Interviewer: The target is MecI, the methicillin resistance regulatory protein from Bacillota, with this sequence: MLELTNTEQVIMKCIWEIGDNVAVADLLERLKTEYGKEYARTTISVFMSYLRDKGYVTYEKRSHAYVYKPLISEQDYQKELMKRYQKTSFSGSAVEFIRAYLDSQELTAEDLEAIRELVEKKQQEVK

The starting antibody Fv, numbered sequentially along each chain, is: VH: EVQLVESGGGLVQPGGSLRLSCAASEITLKGALLRWVRQAPGKGLEWVSDIDPFGDTYYADSVKGRFSISRDNSKNTMYLQMSDLRAEDTAVYYCARIGVIGDVIYSVWGQGTTVTVSS VL: DIQMTQSPASLSASVGDRVTISCQASQDIEKHVNWYQHKPGRAPKLLIFDSNKLQTGVPSRFSGSGSGTHFTLTISSLQPEDIATYYCLQEYDYLSTFGGGTKVEIK

A model of the two together, with the target as the first chain:
Amino acid sequence: MLELTNTEQVIMKCIWEIGDNVAVADLLERLKTEYGKEYARTTISVFMSYLRDKGYVTYEKRSHAYVYKPLISEQDYQKELMKRYQKTSFSGSAVEFIRAYLDSQELTAEDLEAIRELVEKKQQEVK
Amino acid sequence: EVQLVESGGGLVQPGGSLRLSCAASEITLKGALLRWVRQAPGKGLEWVSDIDPFGDTYYADSVKGRFSISRDNSKNTMYLQMSDLRAEDTAVYYCARIGVIGDVIYSVWGQGTTVTVSS
Amino acid sequence: DIQMTQSPASLSASVGDRVTISCQASQDIEKHVNWYQHKPGRAPKLLIFDSNKLQTGVPSRFSGSGSGTHFTLTISSLQPEDIATYYCLQEYDYLSTFGGGTKVEIK
Repeated sequence: MLELTNTEQVIMKCIWEIGDNVAVADLLERLKTEYGKEYARTTISVFMSYLRDKGYVTYEKRSHAYVYKPLISEQDYQKELMKRYQKTSFSGSAVEFIRAYLDSQELTAEDLEAIRELVEKKQQEVK
Repeated sequence: EVQLVESGGGLVQPGGSLRLSCAASEITLKGALLRWVRQAPGKGLEWVSDIDPFGDTYYADSVKGRFSISRDNSKNTMYLQMSDLRAEDTAVYYCARIGVIGDVIYSVWGQGTTVTVSS
Repeated sequence: DIQMTQSPASLSASVGDRVTISCQASQDIEKHVNWYQHKPGRAPKLLIFDSNKLQTGVPSRFSGSGSGTHFTLTISSLQPEDIATYYCLQEYDYLSTFGGGTKVEIK
């Protein structure tokens, strides 16, 4: 999975929020209203080409406009990003990665209970 | 050194055809917007045509139906096929590659090729 | 097509002067204006993109502003090497259009 630039991450975030069949006009409007990014249509087409070449989106031409869809879900992107951080910053140790996260957060008792439930669910999947 | 080099200009009679080429070195045209801009003698710059990275083409009204822009990523070259040429098409033709790095537009331009349409 | 009306058509100023060039769009184009410098015998050079963003390697005496329909290019202290024709270009539409140009000369 190729790395995204900061700009590319913002664009993919918008695409994931819109979902399927992302029209250029809808993407541009959301980038403007939610992220303060006012890109020209020509500029967005170049960014979309980069994202396609990196395998993050596919496209389909309808009449006179492109419609995009993500090839990689936001959840899968986040999983890969976490794996990369685990490898590069924590020597591939899942336990050390989780420890650093827990130590850096001000978690409530409710947060910890929810985390405990996630760990139990994951244990059942590993089975 | 990064360069765009236009070629194919020359003298042509009204109604004739020419094919302009724009060859890139040390930079890939793939993934970029490619553009033709012209300047007639004594006139300002005029946008002529764009081709986007997905192959969509756009033309100024003054050339629509007569000019055809294309790209060949395998040859790292862009083309402008000009047909039914008229005296008002006489100009220096520039090609450009428009890319982005982050939020910054990065453009590379050629030095131009001259087209003269005269009887 | 979106029309870009540029003024003045030409101007003459002294070295060190503040120079302002205007560009008016026929409709709201947000901030999608680029400014180009064109010197005789040279390729056009991008100075400003997205109305107010300075291109890499362009001197800081150049600046741009505007949104909607009215845009300006400013040279805070005109230098001899700034003799050129300046153009705005709208990129709001797929069909881009240049302004008519402003020729800048030194007195």

How does it sit?

Designer: The structures and binding effects I describe are computed predictions, not experimental results. Heavy-chain CDR-H2 lies against a target helix carrying Ser45, Val46 and Ser49, and reaches strand residues Tyr59, Lys61, Tyr66 and Tyr68. CDR-H3 meets target Thr7, Lys37, Tyr39, Phe47 and Tyr50. The light chain covers target Lys32 and the stretch from Glu38 to Thr42.

Interviewer: The first trial is heavy-chain Pro53→Met. The proline rests on target Ser45, Val46 and Ser49. What happens?

Designer: It underperforms in silico, so the starting design remains the working design. No reliable pose emerges. Proline is compact and restrains the backbone, and a long, flexible methionine probably fits less well so close to the helix.

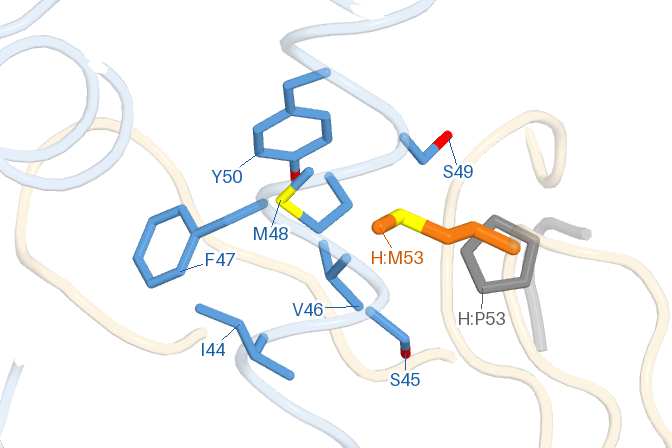
Heavy-chain Pro53→Met laid onto the earlier pose near target Ser45, Val46 and Ser49, with the old side chain gray, the new one orange and target residues blue. These views use one predicted model apiece and draw its polar contacts as dashes; some don't hold up in repeat predictions, and the text doesn't count them.

Interviewer: What about heavy-chain Asp56→Glu? The aspartate forms a salt bridge with target Lys61 and leans on Tyr66.

Designer: That is predicted to strengthen binding, and it joins the working design. Glutamate packs against both target residues, though the salt bridge is absent in this model. The gain may come from better packing rather than charge.

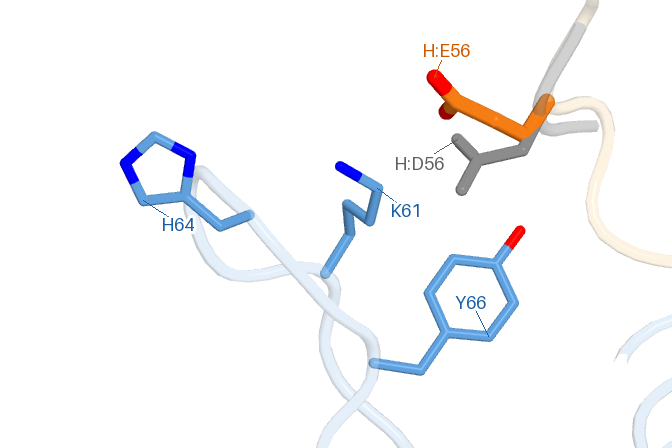
Heavy-chain Asp56→Glu beside target Lys61, His64 and Tyr66.

Interviewer: Next come heavy-chain Leu33→Tyr and Asp103→Gly with light-chain Tyr94→Asp. Leu33 touches target Thr42, and Tyr94 target Arg41. Asp103 hydrogen-bonds to target Thr7 and Tyr39 and pairs with Lys37.

Designer: The score is about level, so none is kept. Tyr33 hydrogen-bonds to target Arg41 and packs on Thr42, Ser45 and Val46, while Asp94 makes a salt bridge with that arginine. Gly103 gives up the aspartate's polar contacts. Gains and losses may cancel, but the individual effects can't be separated.

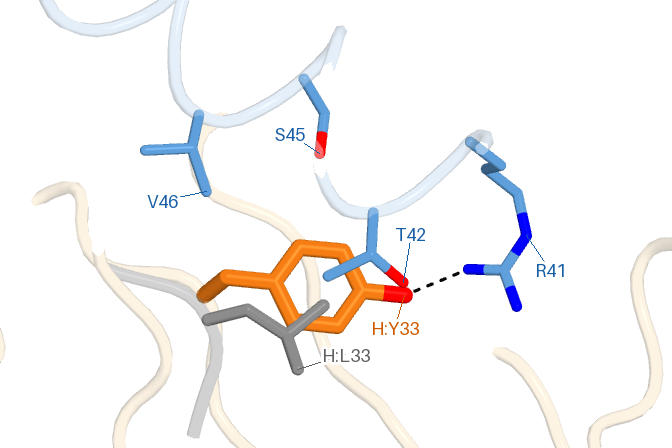
Heavy-chain Leu33→Tyr with target Arg41, Thr42, Ser45 and Val46.

Interviewer: And heavy-chain Pro53→Lys, where the proline meets target Ser45, Val46 and Ser49?

Designer: It is far inferior by the score, with no trustworthy placement on the target. Lysine is long like methionine, and it also brings a charge that is probably costly to bury there.

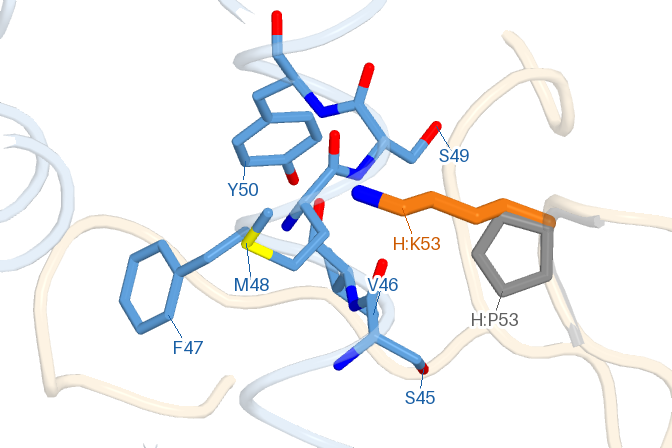
Heavy-chain Pro53→Lys laid onto the earlier pose near target Ser45, Val46 and Ser49.

Interviewer: Heavy-chain Phe54 nestles among target Met48, Ser49, Arg52, Tyr59 and Tyr66. How does Phe54→His do?

Designer: It is predicted to weaken binding. Histidine hydrogen-bonds to target Arg52 and Tyr68 and still meets Tyr59 and Tyr66, but it loses the packing on Met48 and Ser49. This pocket seems to value nonpolar contact above added hydrogen bonds.

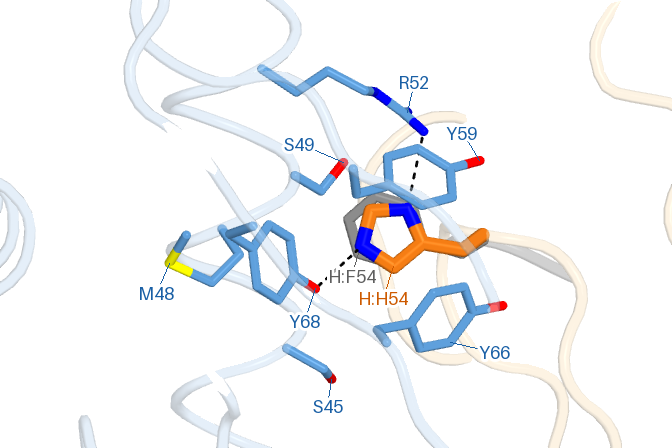
Heavy-chain Phe54→His among target Met48, Ser49, Arg52, Tyr59, Tyr66 and Tyr68.

Interviewer: What does heavy-chain Phe54→Pro do in the same pocket?

Designer: It underperforms badly in silico, and the complex has no dependable pose. Proline likely cannot reach far enough to fill the space, and it may distort the loop.

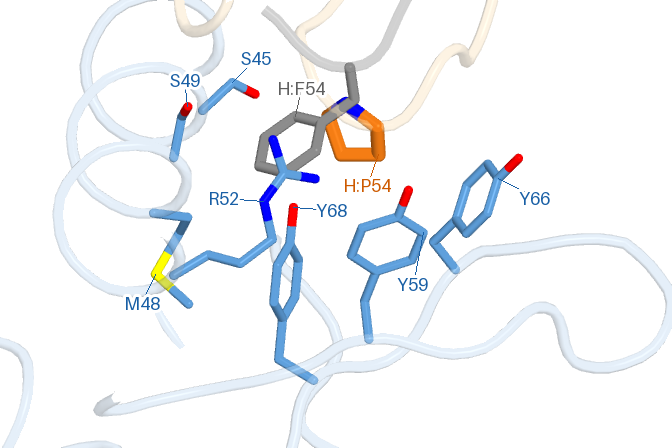
Heavy-chain Phe54→Pro with target Met48, Arg52, Tyr59 and Tyr66.

Interviewer: And if that ring is replaced through heavy-chain Phe54→Thr?

Designer: Predicted binding is much weaker, again without a clear pose. Threonine is short and partly polar, which suggests that an underfilled pocket is a problem even without proline's backbone constraints. Phenylalanine stays.

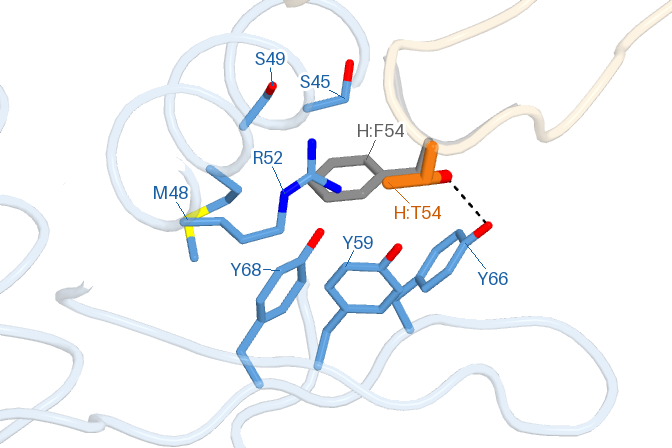
Heavy-chain Phe54→Thr with target Met48, Ser49, Tyr59 and Tyr66.

Interviewer: Now heavy-chain Gly99→Tyr and Ile105→Leu with light-chain His32→Tyr. Gly99 grazes target Val46 and Tyr50, Ile105 grazes Thr43, and His32 lies on Tyr39 and Ala40.

Designer: There is no real change in silico, and the working design stands. Both heavy-chain positions stay marginal. Tyr32 keeps the packing and adds a hydrogen bond to the backbone of target Tyr39. Light-chain Lys31 gains a salt bridge to target Glu38 while light-chain Glu30 loses its own to target Lys32, perhaps an even trade.

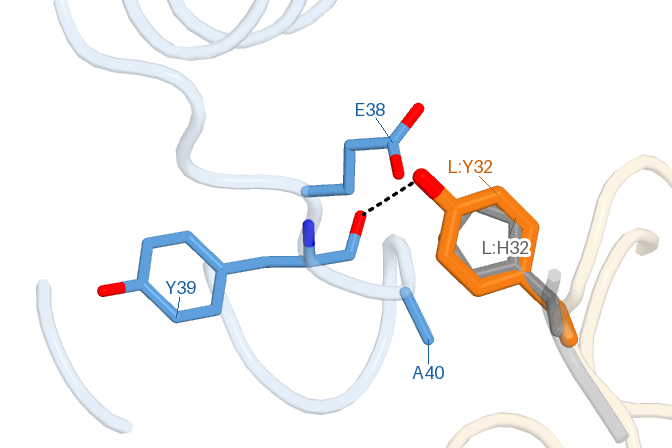
Light-chain His32→Tyr beside target Glu38, Tyr39 and Ala40.

Interviewer: How does heavy-chain Pro53→Trp fare against the proline's patch of target Ser45, Val46 and Ser49?

Designer: By the score it is far inferior, and no convincing pose is found. Methionine, lysine and tryptophan differ chemically, but all are larger than proline and lack its backbone constraint. Crowding, altered loop shape or both could explain the pattern.

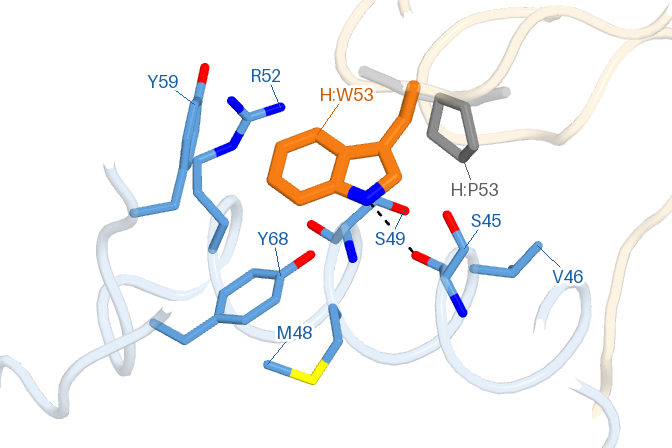
Heavy-chain Pro53→Trp with target Ser45, Val46, Ser49 and Arg52.

Interviewer: Heavy-chain Gly102 only brushes target Thr7 and Phe47. What about Gly102→Val?

Designer: The mutation underperforms in silico and is dropped. Valine finds no lasting contact, and neighbouring heavy-chain Asp103 loses its salt bridge to target Lys37 and its packing on Tyr39. Glycine may allow a loop shape that positions the aspartate.

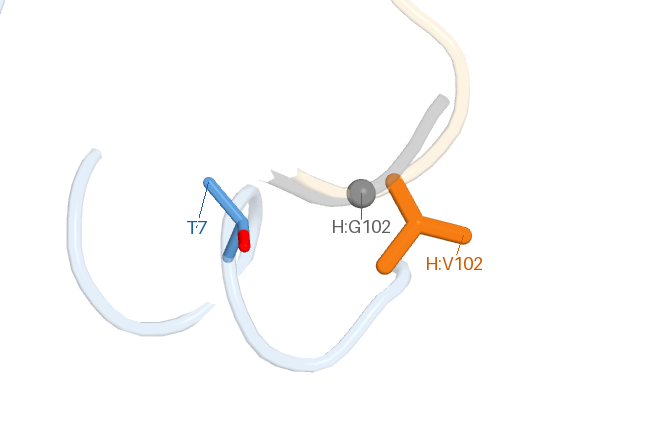
Heavy-chain Gly102→Val near target Thr7.

Interviewer: Heavy-chain Gly31 makes slight contact with target Val46, Ser49 and Tyr50. What comes of Gly31→Asn?

Designer: It outperforms the working design in silico and is carried forward. Asparagine hydrogen-bonds to target Ser49 and Asp53 and packs on Tyr50, while heavy-chain Lys30 gains a salt bridge to that aspartate. Heavy-chain Val100 loses its contacts with target Tyr50, but engaging the polar side of this helix apparently outweighs that.

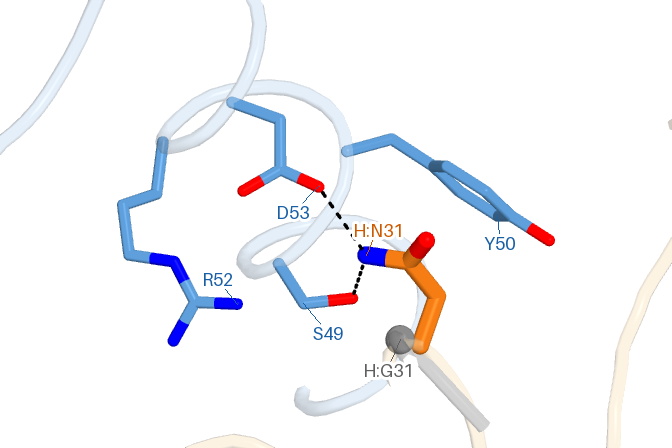
Heavy-chain Gly31→Asn with target Ser49, Tyr50, Arg52 and Asp53.

Interviewer: Then heavy-chain Phe54→Leu. The ring now touches target Ser45, Met48, Ser49, Arg52, Tyr59 and Tyr68.

Designer: Predicted binding is essentially unchanged, so phenylalanine remains. Leucine covers much the same pocket, losing target Arg52 and picking up Tyr66. Considered alongside histidine, proline and threonine, it suggests that nonpolar bulk matters more than aromaticity.

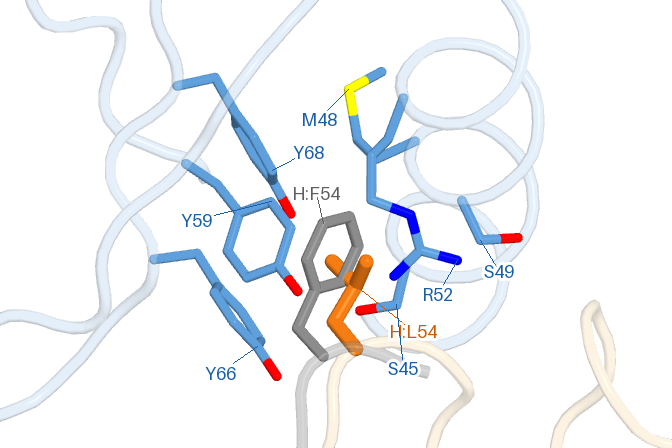
Heavy-chain Phe54→Leu among target Ser45, Met48, Ser49, Tyr59, Tyr66 and Tyr68.

Interviewer: Heavy-chain Glu56 currently rests on target Tyr66. What does Glu56→Val do?

Designer: It ties by the score, and glutamate stays. Valine packs on the same tyrosine, so a negative charge seems dispensable here. Elsewhere, heavy-chain Val100 regains its backbone hydrogen bond to target Tyr50, and heavy-chain Asp103 loses its bond to target Thr7.

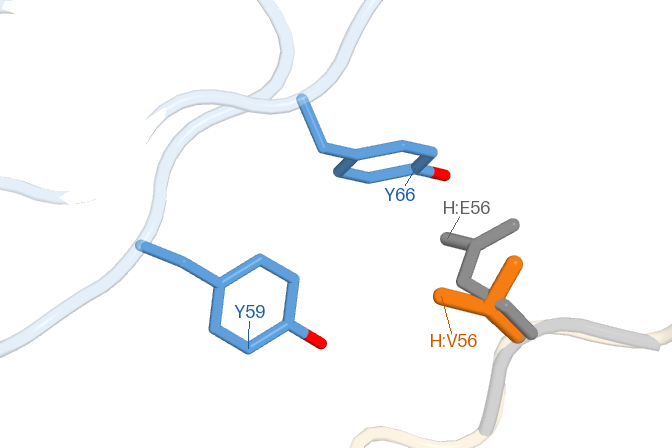
Heavy-chain Glu56→Val beside target Tyr59 and Tyr66.

Interviewer: And light-chain Tyr92→Ala, where the tyrosine hardly reaches target Arg41?

Designer: It makes little difference in silico and isn't adopted. Alanine is just as peripheral, although light-chain Glu91 gains a hydrogen bond to target Thr42. The ring probably contributes little to the interface.

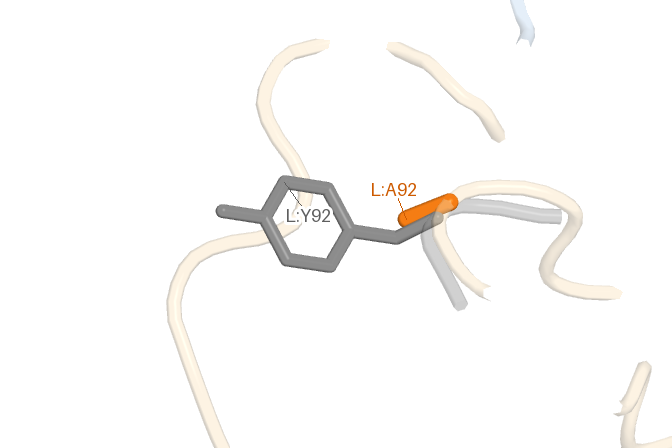
Light-chain Tyr92→Ala, with no target residue close enough to be drawn.

Interviewer: Consider heavy-chain Asp52→Tyr and Asp103→Trp with light-chain Tyr92→Trp. Asp52 skims target Ser45 and Tyr92 skims Arg41, while Asp103 bonds to target Thr7, Tyr39 and Lys37.

Designer: Together they are predicted to weaken binding greatly, and all are set aside. Tyr52 packs on target Ser45, and Trp92 stays peripheral. Trp103 hydrogen-bonds to target Thr7 and packs on it and on Ile11, Tyr39 and Phe47, but loses the Lys37 salt bridge and the Tyr39 hydrogen bond. The glycine variant lost those too and its combination held level, so that loss alone may not explain this. Added bulk could strain the fit, but no single mutation can be blamed.

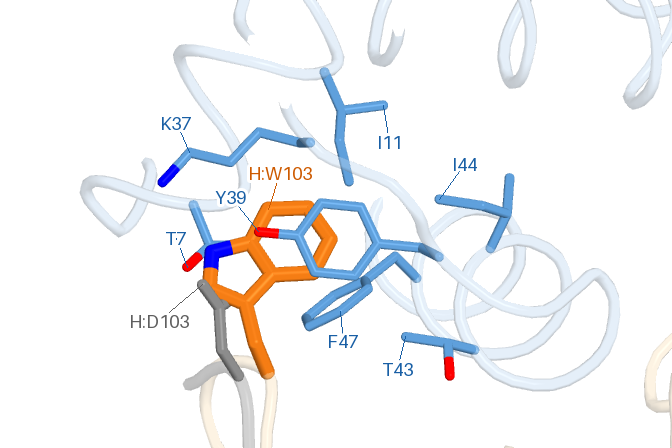
Heavy-chain Asp103→Trp among target Thr7, Ile11, Lys37, Tyr39 and Phe47.

Interviewer: What about heavy-chain Tyr58→Phe and Gly99→Thr with light-chain His32→Leu? Tyr58 has no persistent contact, Gly99 grazes target Val46, and His32 lies on target Tyr39 and Ala40.

Designer: The combination is superior by the score and becomes the working design. Phe58 still makes no regular contact, Thr99 brushes target Tyr50, and Leu32 packs where histidine did. Heavy-chain Asp52 now packs on target Ser45, heavy-chain Val100 regains its bond to target Tyr50, and light-chain Glu30 meets target Glu38. The fit may settle subtly, but these contacts don't show which mutation helps.

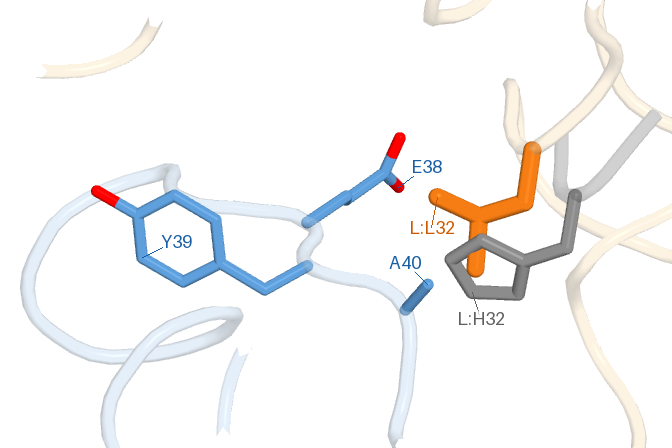
Light-chain His32→Leu beside target Glu38, Tyr39 and Ala40.

Interviewer: Which design is best overall?

Designer: That one, with heavy-chain Gly31→Asn, Asp56→Glu, Tyr58→Phe and Gly99→Thr, plus light-chain His32→Leu. It far outperforms the start in silico, and its interface is confidently modelled, with heavy-chain Glu56 now forming a salt bridge to target Lys61. Its sequence is: VH: EVQLVESGGGLVQPGGSLRLSCAASEITLKNALLRWVRQAPGKGLEWVSDIDPFGETFYADSVKGRFSISRDNSKNTMYLQMSDLRAEDTAVYYCARITVIGDVIYSVWGQGTTVTVSS VL: DIQMTQSPASLSASVGDRVTISCQASQDIEKLVNWYQHKPGRAPKLLIFDSNKLQTGVPSRFSGSGSGTHFTLTISSLQPEDIATYYCLQEYDYLSTFGGGTKVEIK

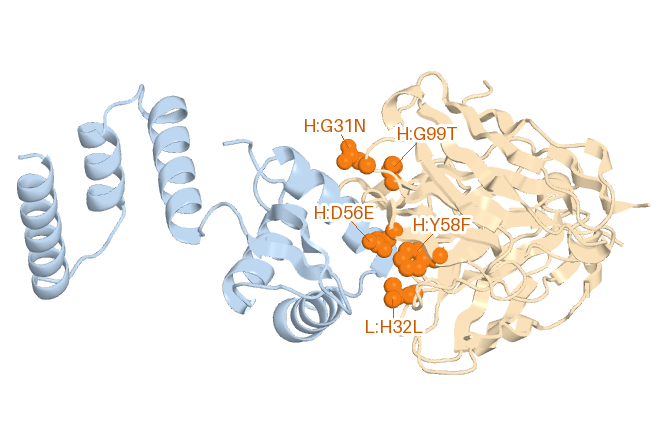
The final complex, with the target pale blue, the binder pale orange and side chains that differ from the start as orange spheres.

Interviewer: So what does this target want from a binder?

Designer: On the heavy chain, the predictions favor a compact proline at 53 against the target helix and a sizeable nonpolar side chain, phenylalanine or leucine, at 54 in the pocket by target Met48 and Tyr59. They favor asparagine at 31, bonding to target Ser49 and Asp53 with support from heavy-chain Lys30. At 56, glutamate or valine suits the surface of target Tyr66. The favored design also keeps heavy-chain Val100 on target Phe47, and Gly102 beside Asp103, which reaches target Thr7, Lys37 and Tyr39.

On the light chain, it places Leu32 on target Tyr39 and Ala40, Glu30 by target Lys32, and Tyr94 on target Arg41, though none of these is tested alone.

The predictions argue against larger side chains at heavy-chain 53, short or polar ones at 54, valine at 102, and adding large aromatics together at heavy-chain 52 and 103 and light-chain 92.